# Minibinder variants against a MarR family regulator

The target is a bacterial DNA-binding transcriptional regulator of the MarR family.

Target sequence: MTFSYDHNQSLGYLTGIASRLLSNLLATRLKAAGIEMTPEQWGAIIMLLNDGAMTQGQLGARLHLEKSSVSRLINGLEKRGWIERIKDRNDSRQKLVAPTPKALDTAEHCATLARAIHEEAQLGMNEHDKIASRSLLSRIIRNLEGASR

Starting binder sequence: SDEGLSPAERARRRREKLKVYFKRLADKYLAEAANSIPGSTEHRQAVDAAEYYLEKLREVKALDQ

Modelled complex:
């Protein structure tokens, strides 16, 4: 008898819970700072700020989101003034999205809040452990991206 | 630090940061356009993005005295 699956040692459980806790805390800190932005929106904005304009489809692929989820995310970002669409003369589905000056102005404050949360999550970890944890998670992500191809 | 800066000095520093950012992305997309196949979706998107960031750069420069 014989079902045995310890969720507390499960990669899926550990990563899912860690991600949810990080996001929930960021949402609380953004609200407390008066920033009308969700953690999911921040993830999209920082990617656009670092990598530049991209299509809705490219952003969805980079964030590993389904088409309906990325569409809702983009609409919310646009409605709140965080992104704008670059004019495309030929195909509206191929429009690039870019962060607005409002997003550029707000980004450092958001990044400061995010960094503080990461420091709290890593309390008591030495530098070797911090580097190793990021390296191991990056390797897991690369393996999963390969399996999805 | 920005804490000792007047509002005018803060605005000038903001404009300089925006110029650097828009120039960097304009240059990136100009290079991508040059390295893509003319007529491709990749080329068209790179040209559109380059034009966008060049226009943003012009707008920020127009705010200078």
């Amino acid at each position: 008898m014989t079902f045995s699956y310890d969720h507390n040692q499960s990669l899926g459980y550990l990563t899912g819970i860690a991600s949810r806790l990080l996001s929930n805390l960021l949402a609380t800190r953004l609200k407390a700072a008066g920033i009308e932005m969700t953690p999911e929106q921040w993830g999209a904005i920082i990617m656009l700020l670092n990598d530049g304009a991209m299509t809705q489809g490219q952003l969805g692929a980079r964030l590993h989101l389904e088409k309906s989820s990325v569409s809702r995310l983009i609409n919310g970002l646009e409605k709140r003034g965080w992104i704008e669409r670059i004019k495309d003369r030929n195909d509206s589905r191929q429009k690039l999205v870019a962060p607005t000056p409002k997003a550029l102005d707000t980004a450092e404050h958001c990044a400061t809040l995010a960094r503080a949360i990461h420091e709290e999550a890593q309390l008591g970890m030495n530098e070797h452990d911090k580097i190793a944890s990021r390296s191991l998670l990056s390797r897991i992500i690369r393996n999963l991206e390969g399996a999805s191809r | 630090s920005d804490e000792g800066l007047s509002p005018a000095e803060r605005a000038r520093r903001r404009r300089e940061k925006l110029k650097v950012y828009f120039k960097r992305l304009a240059d990136k997309y100009l290079a991508e356009a040059a390295n893509s196949i003319p007529g491709s979706t990749e080329h068209r998107q790179a040209v559109d993005a380059a034009e966008y960031y060049l226009e943003k750069l012009r707008e920020v420069k127009a705010l200078d005295q």

All structures and outcomes here are computed predictions, and none has been checked by experiment.

## 1. R24M+A49T

Problem: Binder R24, in helix 1, grazes target L49 and N50, while binder A49, in helix 2, grazes target I86 and L96. Does R24M+A49T leave binding intact?

Solution: No, it is predicted to impair binding. The candidate cannot be placed reliably on the target, so no contacts explain the loss, and either mutation could be responsible. The starting design remains the parent, the best design so far.

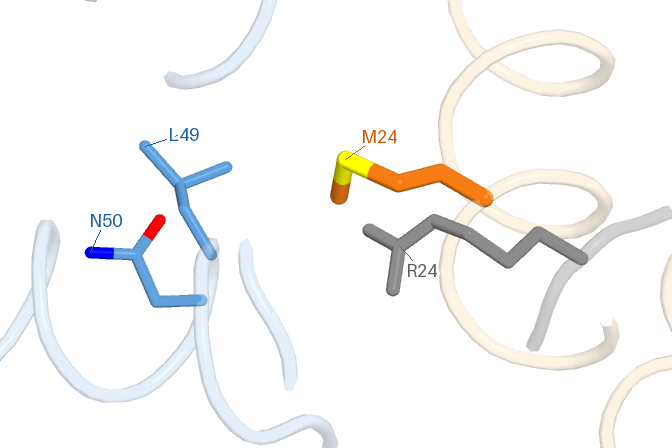
R24M near target L49 and N50, with the old side chain gray, the new one orange and target residues blue. Dashes in these pictures mark polar contacts in a single prediction; the text goes by what most predictions agree on, which may be fewer bonds.

## 2. K28Y

Problem: Binder K28, in helix 1, lies just within reach of target D51. What happens to binding in the K28Y variant?

Solution: It is predicted to go down, and the parent stays. The candidate's position on the target is uncertain, but the lysine may supply a loose attraction to the acidic D51 that a neutral tyrosine cannot.

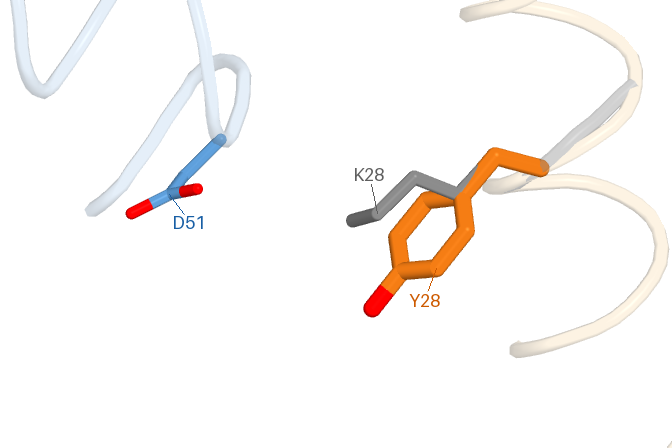
K28Y overlaid on the parent's pose, beside target D51.

## 3. D48S+E51D

Problem: In helix 2, binder D48 sits near the like charge of target D88, and binder E51 forms a salt bridge with target R89. Is binding to the target diminished in the D48S+E51D variant?

Solution: No, predicted binding is about the same. S48 contacts and hydrogen-bonds to target D88, and the shorter binder D51 keeps the bridge. Relieving the charge repulsion appears insufficient in this pairing, and neither mutation is kept.

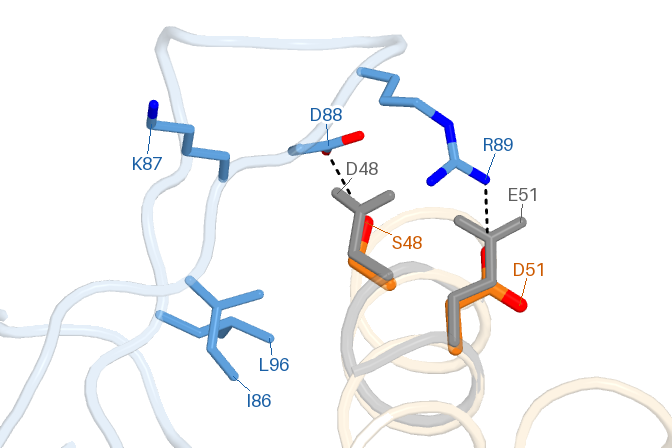
D48S+E51D with target I86, D88, R89 and L96.

## 4. Y52V+Y53V

Problem: In helix 2, binder Y52 hydrogen-bonds to target E84 and rests against E84, I86 and A98. Its neighbor Y53 lies on target A53. Does Y52V+Y53V leave binding intact?

Solution: No, modelled binding is impaired, and the parent stands. No dependable bound arrangement emerges. Valines are probably too short to cover the surface the rings reach, though this pair cannot show which tyrosine matters more.

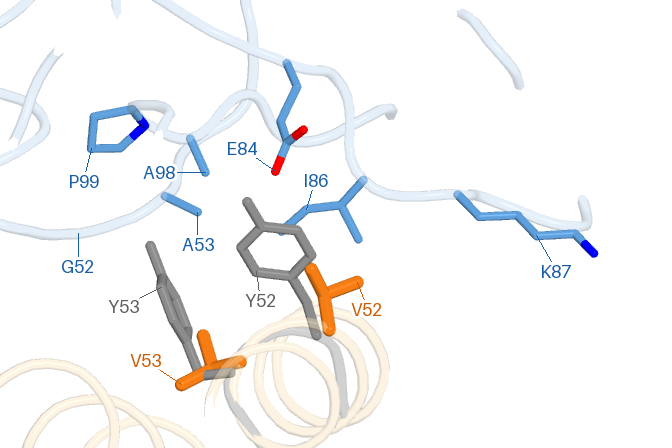
Y52V+Y53V overlaid on the parent's pose, with target A53, E84, I86 and A98.

## 5. D2S+F22Y

Problem: Binder D2 lies in a loop with no lasting target contact, and binder F22, in helix 1, leans on target L104. What happens to binding in the D2S+F22Y variant?

Solution: It is expected to stay put. S2 is likewise unengaged, Y22 still meets target L104, and binder R24 gains a hydrogen bond to the backbone of target N50. Either ring seems to serve in this setting, and the parent is retained.

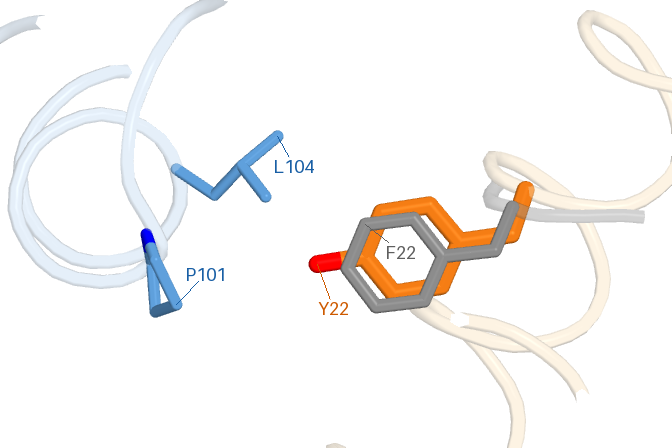
F22Y beside target P101 and L104.

## 6. Y52V

Problem: Binder Y52 spans target E84, I86 and A98, all in strands, and hydrogen-bonds to E84. Is binding diminished with Y52V alone?

Solution: Yes, predicted binding is diminished, so Y52 stays. Where the candidate would sit is unclear, but losing this one tyrosine is enough to do harm. Valine presumably replaces neither the broad ring nor its hydrogen-bonding hydroxyl.

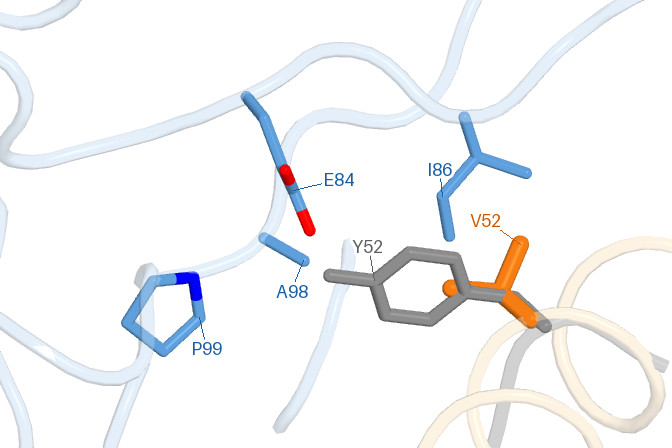
Y52V overlaid on the parent's pose, with target E84, I86, A98 and P99.

## 7. L18Y+R44M

Problem: Binder L18, in helix 1, rests on target L104, and binder R44, in helix 2, forms a salt bridge with target D88. Does L18Y+R44M leave binding intact?

Solution: Yes, computed binding is essentially untouched. Y18 holds target L104 and adds a hydrogen bond to D105, while M44 gives up the bridge and meets target N90. Binder R24 gains a bond to the backbone of target N50, but binder R14 loses its salt bridge with D105. Gains and losses may cancel, and the pair is not kept.

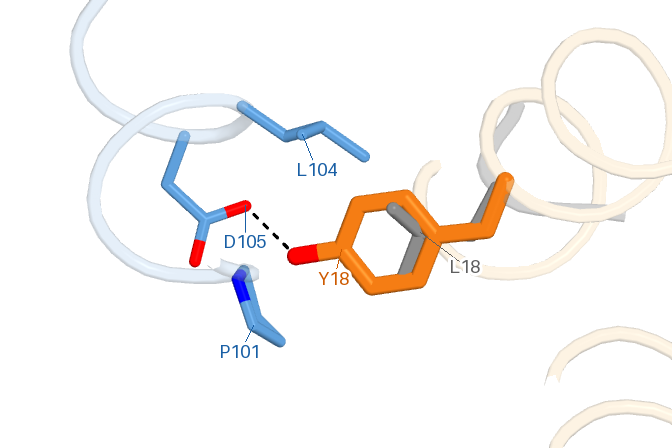
L18Y with target P101, L104 and D105.

## 8. R14M

Problem: Binder R14, in helix 1, lies against target D105 and forms a salt bridge with it. What happens to binding in the R14M variant?

Solution: It is predicted to hold level, leaving the parent in place. M14 stretches over target P101, L104 and D105, while binder Y21 loses its hydrogen bond to the backbone of target L49. Broader packing may offset the lost polar contacts.

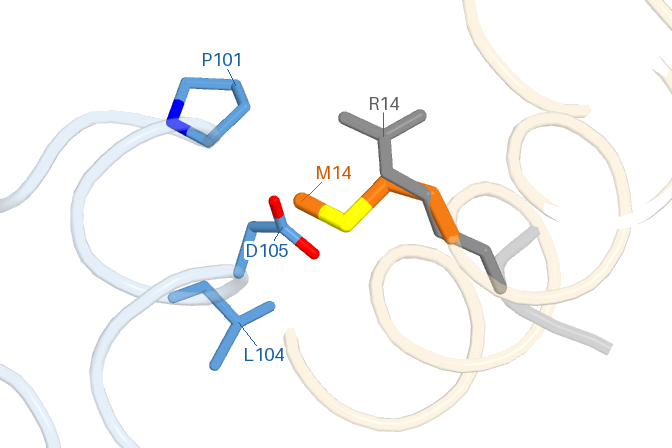
R14M with target P101, L104 and D105.

## 9. D48W+Y52K

Problem: Binder D48 faces the acidic target D88, and one helical turn away Y52 covers target E84, I86 and A98. Is binding diminished in the D48W+Y52K variant?

Solution: Yes, it is predicted to be diminished, and the pair is dropped. The modelled complex is too uncertain to read new contacts from. Removing Y52 is a plausible cause, given candidate 6, but the tryptophan's effect cannot be separated.

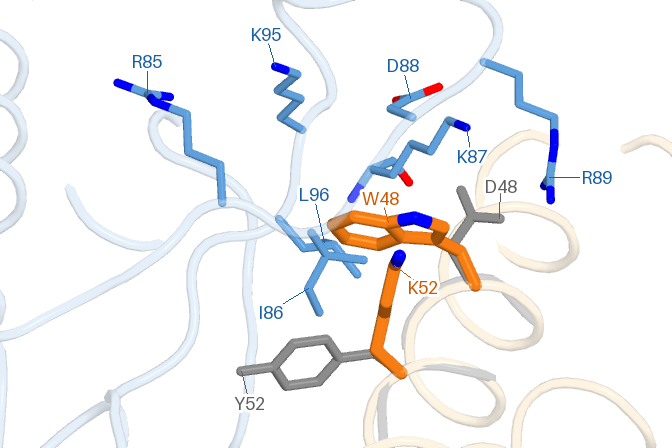
D48W+Y52K overlaid on the parent's pose, with target I86, D88 and L96.

## 10. L18Y+D48L

Problem: Binder L18 contacts target L104, and binder D48 holds a negative charge close to target D88. Does L18Y+D48L leave binding intact?

Solution: Yes, and it improves predicted binding. Y18 lies against target L104 and D105 and hydrogen-bonds to D105. Binder L48 settles among target I86, K87, D88, Q94 and L96, plausibly trading repulsion for hydrophobic contact with I86 and L96. Neither mutation is tested alone, so the credit belongs to the pair, and this candidate becomes the parent.

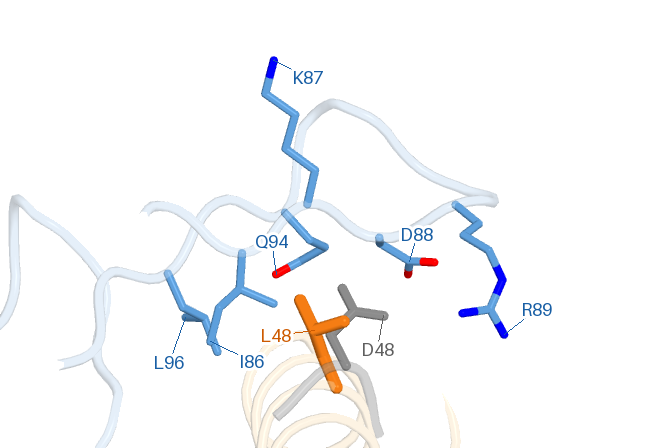
D48L with target I86, K87, D88, Q94 and L96.

## 11. Q45L+L48W

Problem: In helix 2 of the new parent, Q45 hydrogen-bonds to target Q58, and L48 occupies the patch around target I86 and L96. What happens to binding in the Q45L+L48W variant?

Solution: It is expected to stay about the same, so the parent is unchanged. L45 meets target T55, and W48 covers target K87, D88, Q94, K95 and L96 but leaves I86. Binder K28 also comes to rest on target D51. The patch seems to tolerate a large, mostly nonpolar ring.

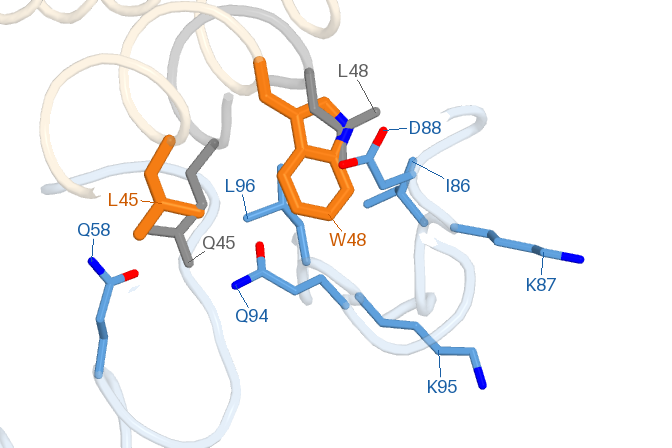
Q45L+L48W with target Q58, I86, D88, Q94 and L96.

## 12. F22Y

Problem: Binder F22 leans on target L104, now with Y18 one turn away in helix 1. Is binding diminished in the F22Y variant?

Solution: No, predicted binding is enhanced, and F22Y joins the parent. Y22 itself only brushes target P101 and L104, but binder Y18 gains contact with P101. The benefit may be indirect, through the seating of Y18, which would fit the lack of gain in candidate 5, where position 18 is leucine.

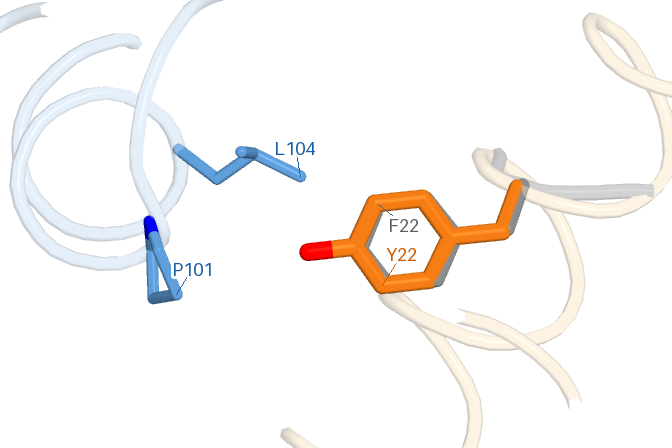
F22Y with target P101 and L104.

## 13. R14T+L48K

Problem: Binder R14 now only skims target D105, while binder L48 presses against target I86, K87, D88 and L96. Does R14T+L48K leave binding intact?

Solution: No, it impairs modelled binding and is not kept. T14 still skims D105. K48 contacts target I86, D88 and L96, forms a salt bridge with D88 and hydrogen-bonds to the backbone of Q94. Partly burying a charge may cost more than these bonds return, although R14T could also contribute.

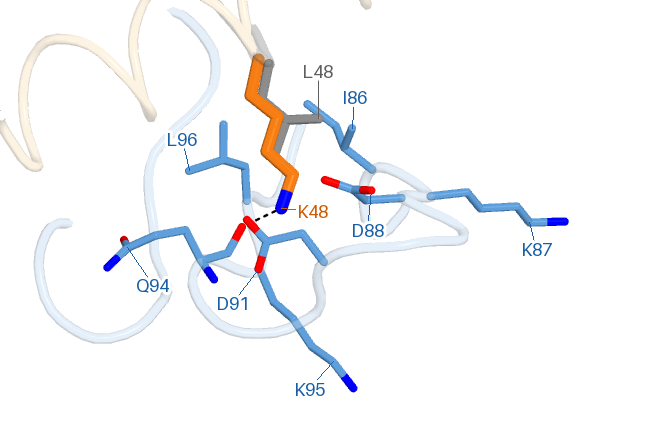
L48K with target I86, D88, Q94 and L96.

## 14. Q45L+K56Q

Problem: In helix 2, binder Q45 hydrogen-bonds to target Q58, and binder K56 forms a salt bridge with target E84. What happens to binding in the Q45L+K56Q variant?

Solution: It is predicted to stay put, and the parent remains. L45 lies against target T55 and Q94, while Q56 makes no persistent contact. Either both changes matter little, or the new packing compensates for the lost bridge.

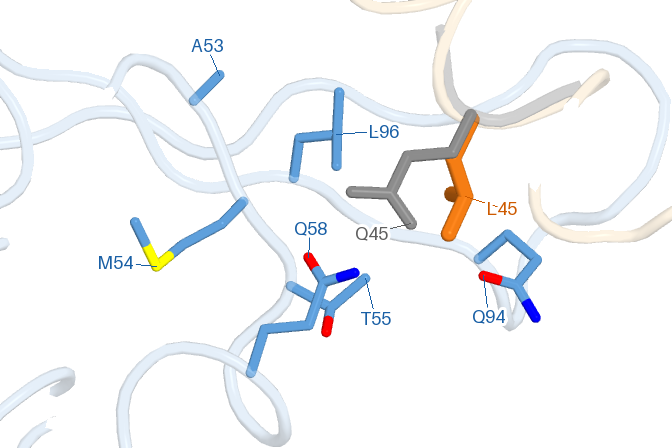
Q45L with target T55, Q58 and Q94.

## 15. L48Y

Problem: Binder L48 nestles against target I86, K87, D88 and L96. Is binding diminished in the L48Y variant?

Solution: Yes, computed binding is diminished, so leucine stays. Y48 keeps those contacts, adds target Q94, and hydrogen-bonds to the backbones of I86, D88 and Q94, so the contacts alone do not explain the loss. Since tryptophan is tolerated in candidate 11, the cost of removing water from the hydroxyl may matter more than size.

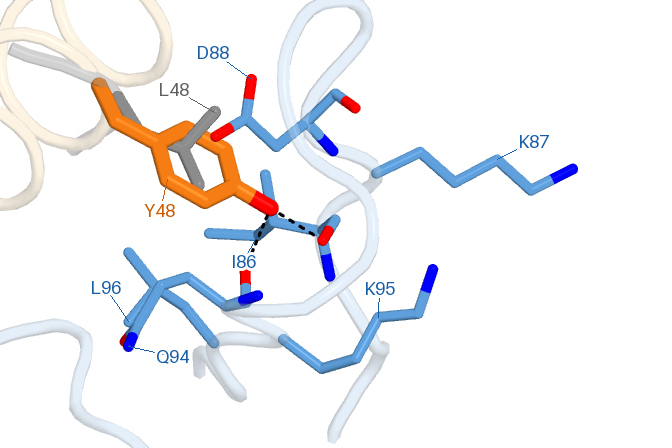
L48Y with target I86, K87, D88, Q94 and L96.

## 16. Y22F+Q45L

Problem: Binder Y22 brushes target P101 and L104, and binder Q45 hydrogen-bonds to target Q58. Does Y22F+Q45L leave binding intact?

Solution: No, it is expected to impair binding, and the parent stands. F22 rests on target L104 and L45 on target T55 and Q94, but binder Y18 loses P101. This undoes the contact gained in candidate 12, making Y22F the likelier cause.

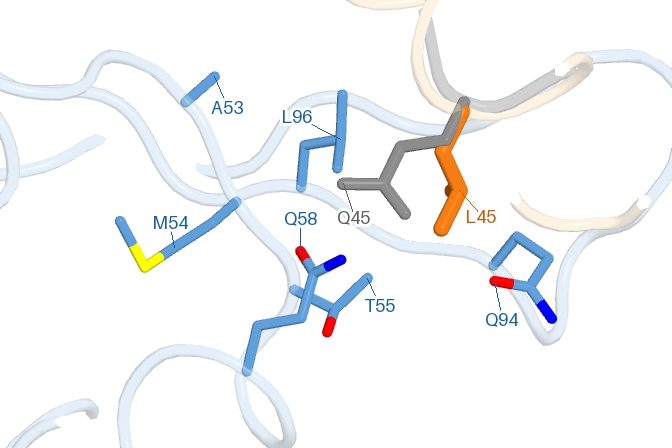
Q45L near target T55, Q58, Q94 and L96.

## 17. R14A+Y22V

Problem: In helix 1, binder R14 makes light contact with target D105, as binder Y22 does with target P101 and L104. What happens to binding in the R14A+Y22V variant?

Solution: It is predicted to go down, and both mutations are dropped. A14 stays marginally in touch with D105, and V22 has no stable partner. Binder K17 gains target L104, but Y18 loses both its packing and its hydrogen bond with D105. One or both replaced residues may help position Y18, which lies between them.

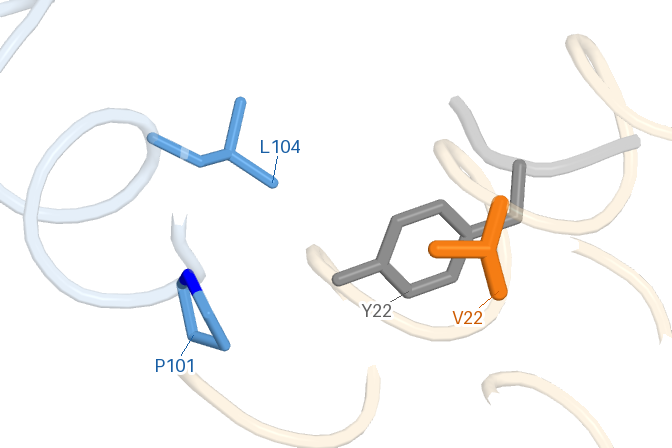
Y22V with target P101 and L104.

## 18. Y29F+Q45L

Problem: Binder Y29, in helix 1, lies on target G52 and hydrogen-bonds to the backbones of target D51 and A53. Binder Q45 bonds to target Q58. Is binding diminished in the Y29F+Q45L variant?

Solution: No, predicted binding is enhanced, and both mutations are kept. F29 stays on target G52, L45 meets target T55, and binder L48 loses contact with target K87. Nonpolar packing may be worth more here than hydrogen bonds that compete with water. Q45L brings no gain in its other pairings and Y29F is never tried alone, so neither earns sole credit.

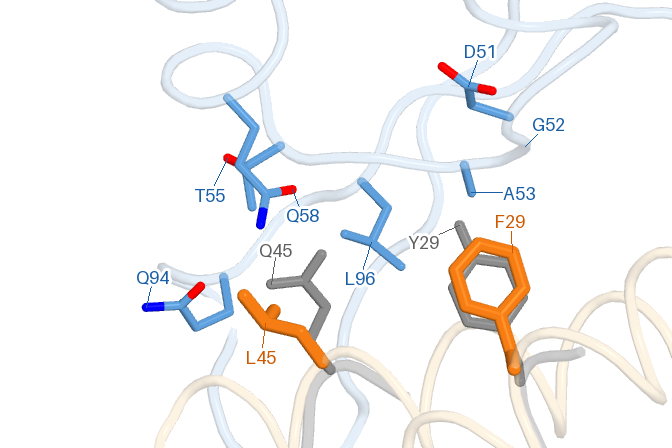
Y29F+Q45L with target D51, G52, A53, T55 and Q58.

## The resulting design and the target's preferences

The best design overall is candidate 18, which carries L18Y+F22Y+Y29F+Q45L+D48L. It is predicted to bind far better than the start, and its interface is modelled with confidence.

Final binder sequence: SDEGLSPAERARRRREKYKVYYKRLADKFLAEAANSIPGSTEHRLAVLAAEYYLEKLREVKALDQ

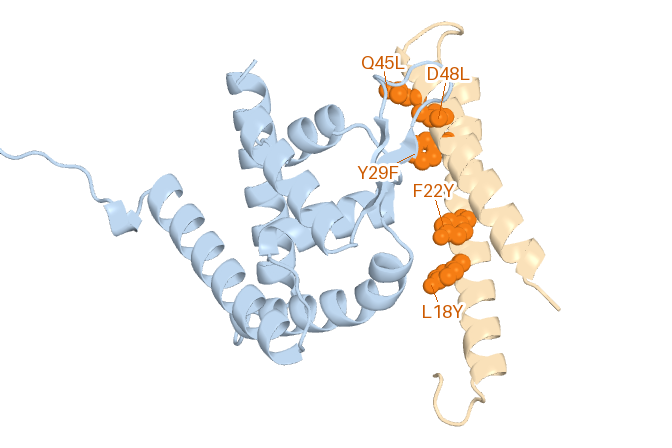
The whole final complex, with the target pale blue, the binder pale orange and side chains that differ from the start as orange spheres.

On binder helix 1, the predictions favor a row of aromatic residues. Y18 covers target P101, L104 and D105 and hydrogen-bonds to D105, apparently helped by a tyrosine at 22. Binder Y21 spans target L49 and L104, while binder L25 and F29 lie over target G52. Binder Y21, R24 and K28 add hydrogen bonds to the target backbone from L49 to D51. The salt bridge from binder R14 to D105 looks replaceable by methionine packing, at least in the starting design.

On helix 2, they favor tyrosine at 52 against target E84, I86 and A98, and a nonpolar side chain such as leucine at 48 against target I86 and L96. Leucine at 45, on target T55, is favored together with F29. Binder Y53 on target G52 and A53, and binder K56 bridging to target E84, complete this face.

The predictions disfavor valine at binder position 52 and tyrosine at 28 or 48. Paired mutations also caution against a charge at 48, giving up Y22 once Y18 is present, and R24M+A49T. Extra hydrogen bonds and salt bridges do not reliably raise predicted binding to this target, which appears to prefer well-seated rings and nonpolar packing.